The target was a type I restriction modification DNA specificity domain-containing protein from Methanobacteriaceae.

Target sequence: MFSDEFKRFTLNELFISKKGKGLSKDKIQEDGENKCILYGELYTTYSQIISTIKSRTNIFEGVLSNKMDILMPCSTTTTGKDLATASVLLKENVLLGGDITILRKKKDILDEIYFAYYLSFCLNKTLTSLAQGSTIIHLYWNHIKNIEVLIPSKEEQIQIAKIIKLLDDKIEQSSLQINNLKDYKKGLLQKMFV

Starting nanobody sequence: EVQLVESGGGLVQPGGSLRLSCTASGMISYIYEMGWYRQAPGNQRELAATINDLGTTNYADSVKGRFTISRDKNTVYLQMNSLKPEDTAVYYCHLAYDNRDGILSDYWGQGTQVTVSS

All structures and binding effects here are model predictions, so experiments might tell a different story.

## Trial 1: Y32->M and D106->F

In the starting nanobody, which served as the template, CDR1 residue Y32 grazed target K25, Y39 and T77, while CDR3 residue D106 hydrogen-bonded to target T135 and rested against I136. Together, Y32->M and D106->F were predicted to weaken binding greatly. No reliable binding pose emerged, but phenylalanine's side chain cannot make the T135 hydrogen bond, which may have contributed.

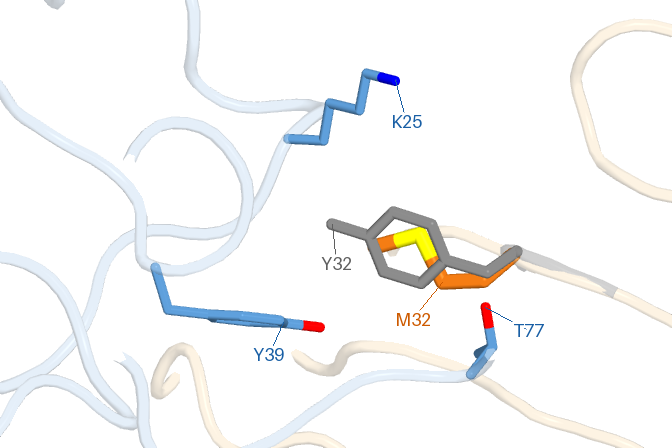
Y32->M overlaid on the template's pose, with the old side chain in gray, the new one in orange, and target K25, Y39 and T77 in blue. Only one of the repeated predictions is pictured each time, with dashes for its possible hydrogen bonds; the text counts only contacts that most of the models share.

## Trial 2: S29->G and Y32->F

Both mutations fell in CDR1, where S29 brushed target S24 and D26, and Y32 lightly touched target K25, Y39 and T77. The calculation strongly disfavored the pair and could not place the nanobody with confidence. Such faint contacts hardly explain this, though glycine's flexibility or the missing tyrosine hydroxyl could have unsettled the loop.

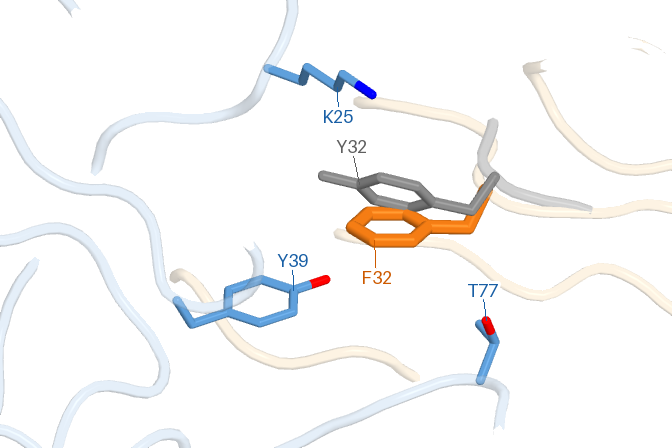
Y32->F overlaid on the template's pose, beside target K25, Y39 and T77.

## Trial 3: Y30->M and Y32->F

Here Y32->F was paired with methionine at binder Y30, which lay against target K25 and D26. Predicted binding was much weaker. The nanobody adopted a different pose, with its F32 against target I16 and R104 and its M30 lacking a steady partner. One or both tyrosines may have helped hold the original orientation.

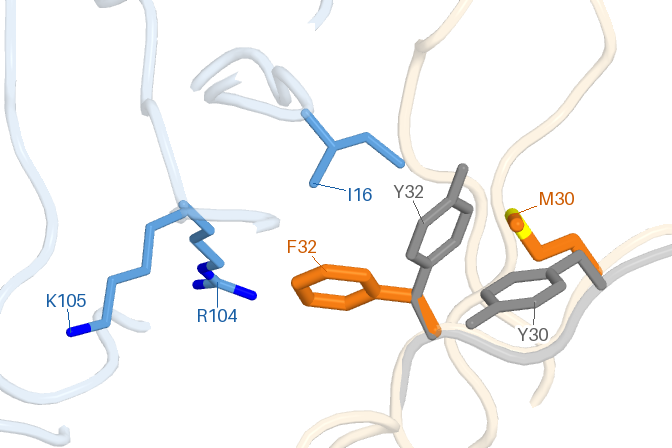
Y32->F and Y30->M with target I16, R104 and K105, the template overlaid on the variant's pose.

## Trial 4: S29->T and D53->E

Each mutation added one carbon, at binder S29, near target S24 and D26, and at CDR2 residue D53, which formed a salt bridge with target K25. The combination was heavily disfavored by the calculation, leaving no trustworthy pose. Glutamate kept the charge, so perhaps the salt bridge depended on length, or threonine's branch disturbed CDR1.

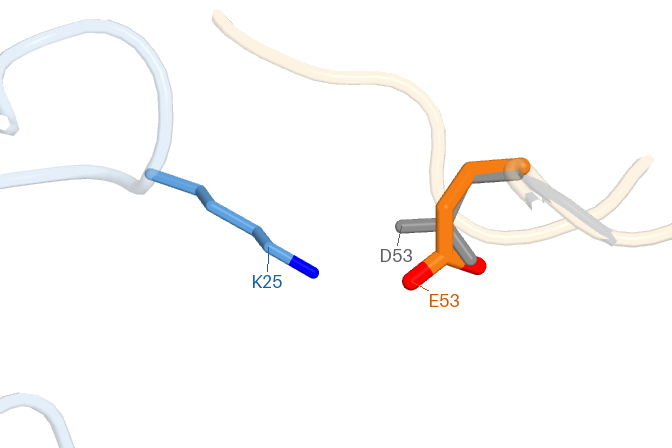
D53->E overlaid on the template's pose, beside target K25.

## Trial 5: A96->E and D98->S

Within CDR3, A96 skimmed target T77 and I136, while D98 leaned on target S24 and hydrogen-bonded to Y39. Introducing A96->E and D98->S was predicted to weaken binding sharply. The pose changed: binder E96 formed a salt bridge with target K19, and binder S98 made no lasting contact. Moving the negative charge along the loop apparently cost more than the new bridge repaid.

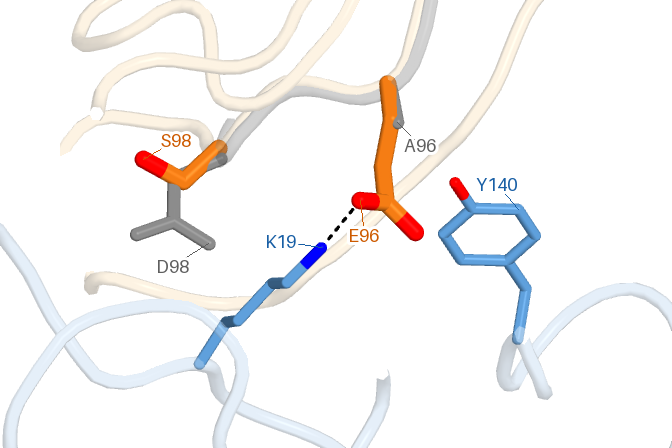
A96->E and D98->S with target K19 and Y140, the template overlaid on the variant's pose.

## Trial 6: G102->S and L104->K

CDR3 residue L104 nestled among target Y39, S75, T76, T77 and I136, with a backbone hydrogen bond to D99. Binder G102 just reached target G22, L23, Y39, G98 and D99. The calculation strongly disfavored replacing them with lysine and serine, respectively, and gave no dependable pose. Burying a charge in leucine's place was probably costly, and serine may have crowded the glycine site.

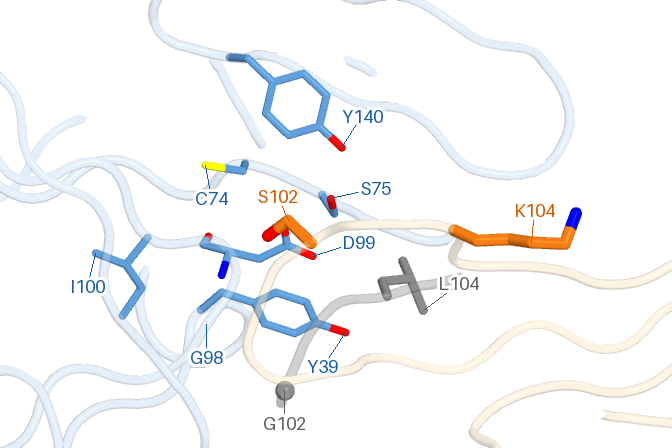
L104->K and G102->S overlaid on the template's pose, among target residues including Y39, S75, G98 and D99.

## Trial 7: Y30->E and A96->Y

An acid replaced binder Y30, which lay against target K25 and D26, and a large ring replaced binder A96, at the edge of target T77 and I136. These mutations were predicted to weaken binding severely. The pose was unresolved; repulsion from target D26 and crowding around the new tyrosine are both plausible causes.

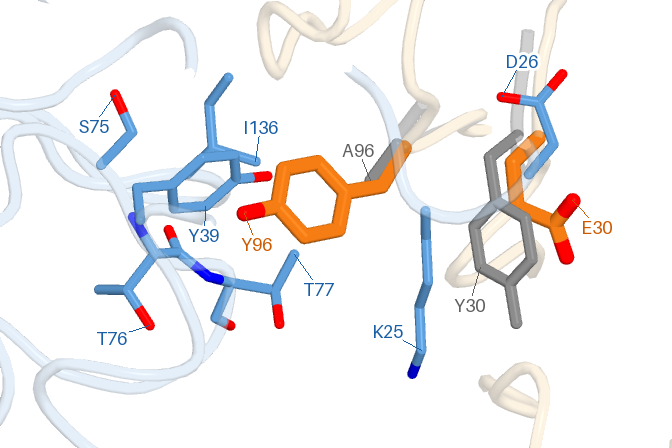
Y30->E and A96->Y overlaid on the template's pose, with target residues including K25, D26, T77 and I136.

## Trial 8: D98->E and L104->V

This trial lengthened binder D98, the partner of target S24 and Y39, and shortened binder L104, which sat against target Y39, S75 to T77 and I136. It was strongly disfavored by the calculation, and no convincing complex formed. Both mutations preserved chemical character, suggesting that reach or shape mattered at one or both sites.

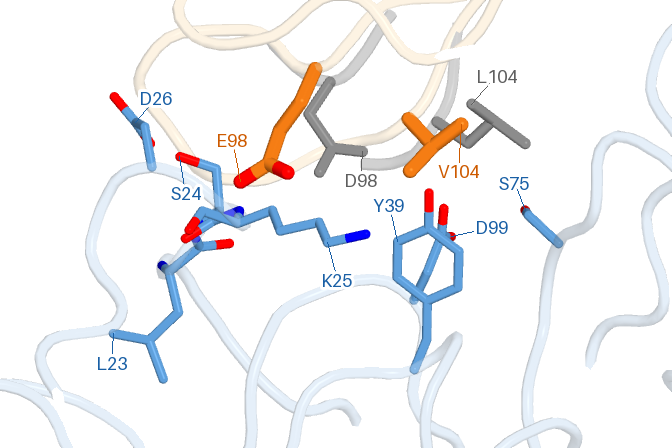
L104->V and D98->E overlaid on the template's pose, with target residues including S24, Y39, S75 and D99.

## Trial 9: E33->R and D106->E

CDR1 residue E33 had no consistent target contact, whereas binder D106 hydrogen-bonded to target T135 and touched I136. The combination of E33->R and D106->E was predicted to strengthen binding, and it became the template.

Binder R33 now hydrogen-bonded to the backbone of target T77 and T135, while binder E106 kept the aspartate's contacts. Elsewhere, binder D98 gained a hydrogen bond to target S24 and packing against Y39. Arginine is long and rich in hydrogen-bond donors, which suits it to reaching backbone carbonyls. That offers a likely explanation, although neither mutation was tested alone.

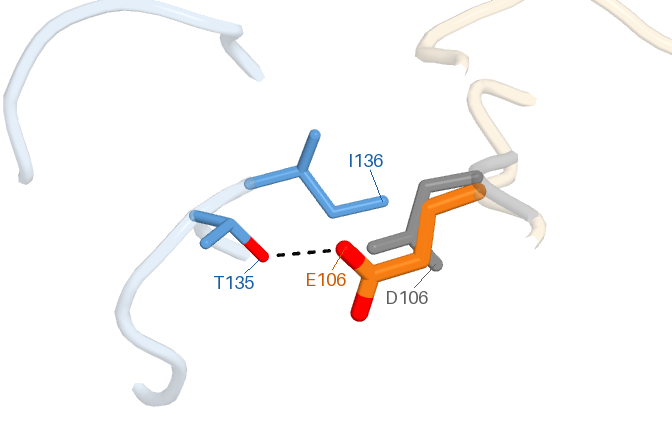
D106->E beside target T135 and I136.

## Trial 10: R33->V and D98->S

Valine replaced binder R33, which bonded to the backbone of target T77 and T135, and serine replaced binder D98, which bonded to target S24 and Y39. Predicted binding fell far below the new template's, with no reliable pose. Valine's side chain cannot hydrogen-bond and serine is shorter than aspartate, so both attachments may have been lost.

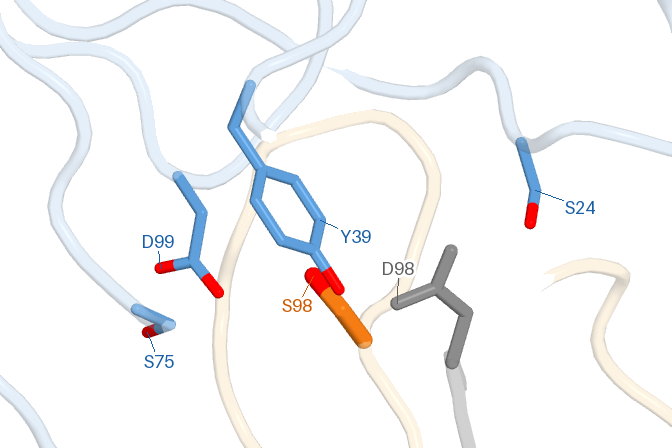
D98->S overlaid on the template's pose, with target S24, Y39, S75 and D99.

## Trial 11: Y30->W and I103->N

In the template, Y30 rested on target K25, and CDR3 residue I103 lay against target D99. The calculation favored Y30->W with I103->N, and both were carried into the template alongside R33 and E106.

Binder W30 covered both target K25 and D26. Binder N103 stayed against target D99 and added a hydrogen bond to its backbone. A broader ring and an amide better suited to polar surroundings could each have helped, but their contributions were not separated.

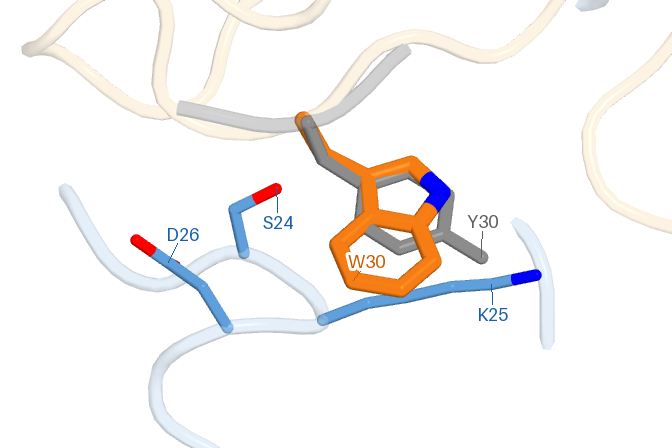
Y30->W beside target S24, K25 and D26.

## Trial 12: G102->K and L104->Y

Larger residues replaced binder G102, which grazed target residues including G22, Y39 and D99, and binder L104, seated against target S75, T76, T77 and I136. The pair was predicted to weaken binding greatly, and the nanobody's placement was uncertain. As in trial 6, this stretch of CDR3 may have fitted too closely to accept longer side chains.

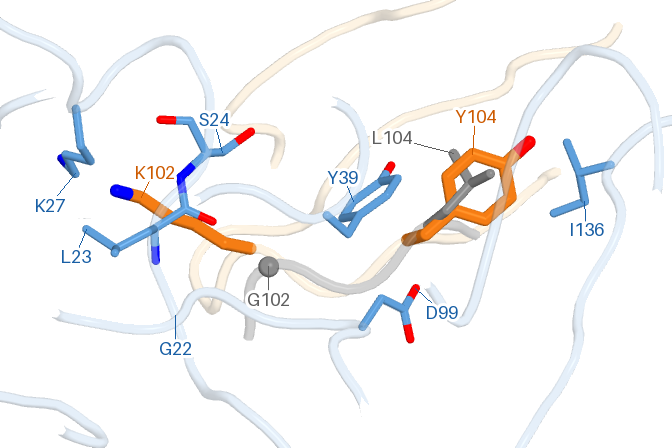
L104->Y and G102->K overlaid on the template's pose, with target residues including G22, Y39, D99 and I136.

## Trial 13: D98->E and D101->V

Two CDR3 aspartates changed: D98, hydrogen-bonded to target S24 and Y39, and D101, joined backbone to backbone with target G22. The calculation heavily disfavored the variant.

Binder V101 kept the backbone bond. Binder E98 still touched target S24 and Y39 and bonded to Y39, but traded the S24 hydrogen bond for one to the K25 backbone. Binder Y32 also lost its packing against target Y39. The longer acid may have disrupted this cluster, though a cost from valine cannot be excluded.

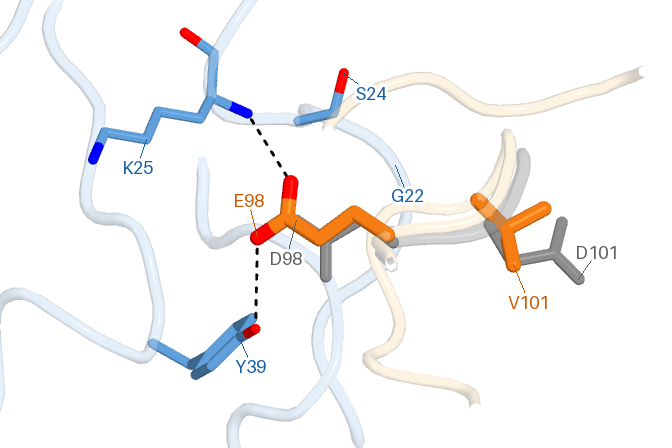
D98->E and D101->V with target G22, S24, K25 and Y39.

## Trial 14: Y32->E and N103->S

By now binder Y32 sat against target K25, Y39 and T77, and binder N103 bonded to the backbone of target D99. Much weaker binding was predicted for Y32->E with N103->S. No credible pose was found. Glutamate probably could not replace the ring's packing, and serine may have fallen short of the target backbone.

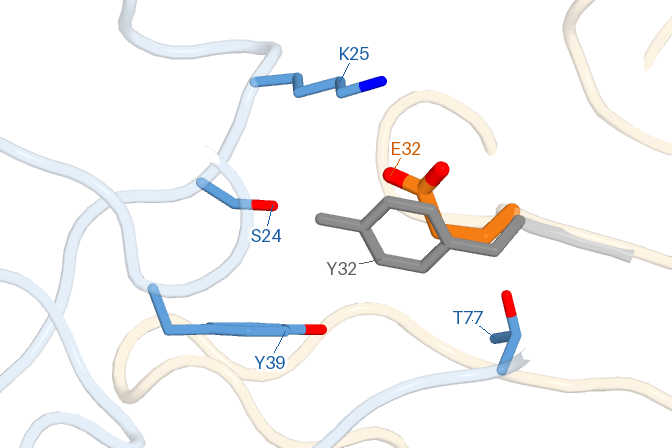
Y32->E overlaid on the template's pose, with target S24, K25, Y39 and T77.

## Trial 15: Y32->E and R100->W

Y32->E again removed the ring beside target K25, Y39 and T77, this time with tryptophan replacing CDR3 residue R100, which only brushed target G22. The pair was strongly disfavored by the calculation and yielded no dependable pose. The mutation shared with trial 14 is a natural suspect, but tryptophan's bulk may also have mattered.

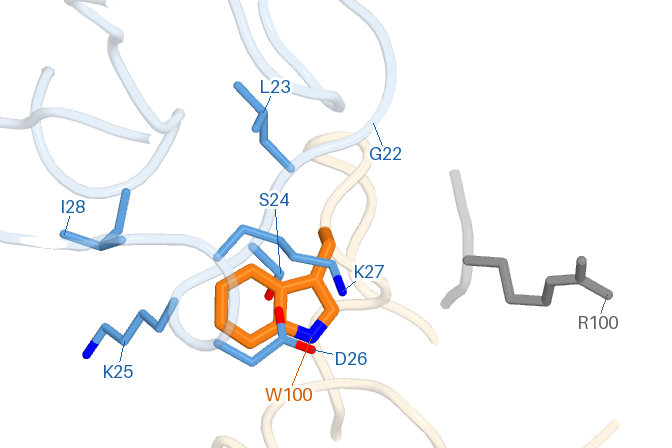
R100->W overlaid on the template's pose, beside target residues G22 through I28.

## The resulting design and its lessons

The best design came from trial 11 and carried Y30->W, E33->R, I103->N and D106->E. It was predicted to bind far more strongly than the starting nanobody, with a confidently modelled interface.

Final sequence: EVQLVESGGGLVQPGGSLRLSCTASGMISWIYRMGWYRQAPGNQRELAATINDLGTTNYADSVKGRFTISRDKNTVYLQMNSLKPEDTAVYYCHLAYDNRDGNLSEYWGQGTQVTVSS

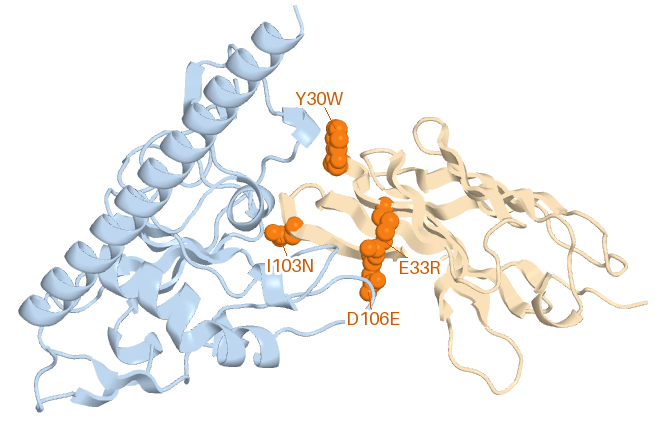
The final complex, with the target in pale blue, the binder in pale orange and the side chains that differ from the start as orange spheres.

The predictions favor a binder that combines close packing with hydrogen bonds to this target's backbone and hydroxyl groups. In CDR1, that means a broad aromatic at position 30 over target K25 and D26, tyrosine at 32 against target K25, Y39 and T77, and arginine at 33 reaching the backbone of target T77 and T135. CDR2 aspartate 53 pairs with target K25, while framework Y37 and W108 rest against target T135.

In CDR3, the favored arrangement has aspartate at 98 for target S24 and Y39, a backbone bond from 101 to target G22, and glycine at 102. It continues with asparagine at 103 for the backbone of target D99, leucine at 104 against target S75 to T77 and I136, and an acid at 106 for target T135.

Because mutations came in pairs, individual blame remains uncertain. Still, the predictions argue against replacing binder Y32, D98 or L104, even with close relatives, against enlarging binder A96 or G102, and against giving up the aromatic ring at binder position 30. They favor keeping existing contacts intact while adding hydrogen bonds to target backbone within reach.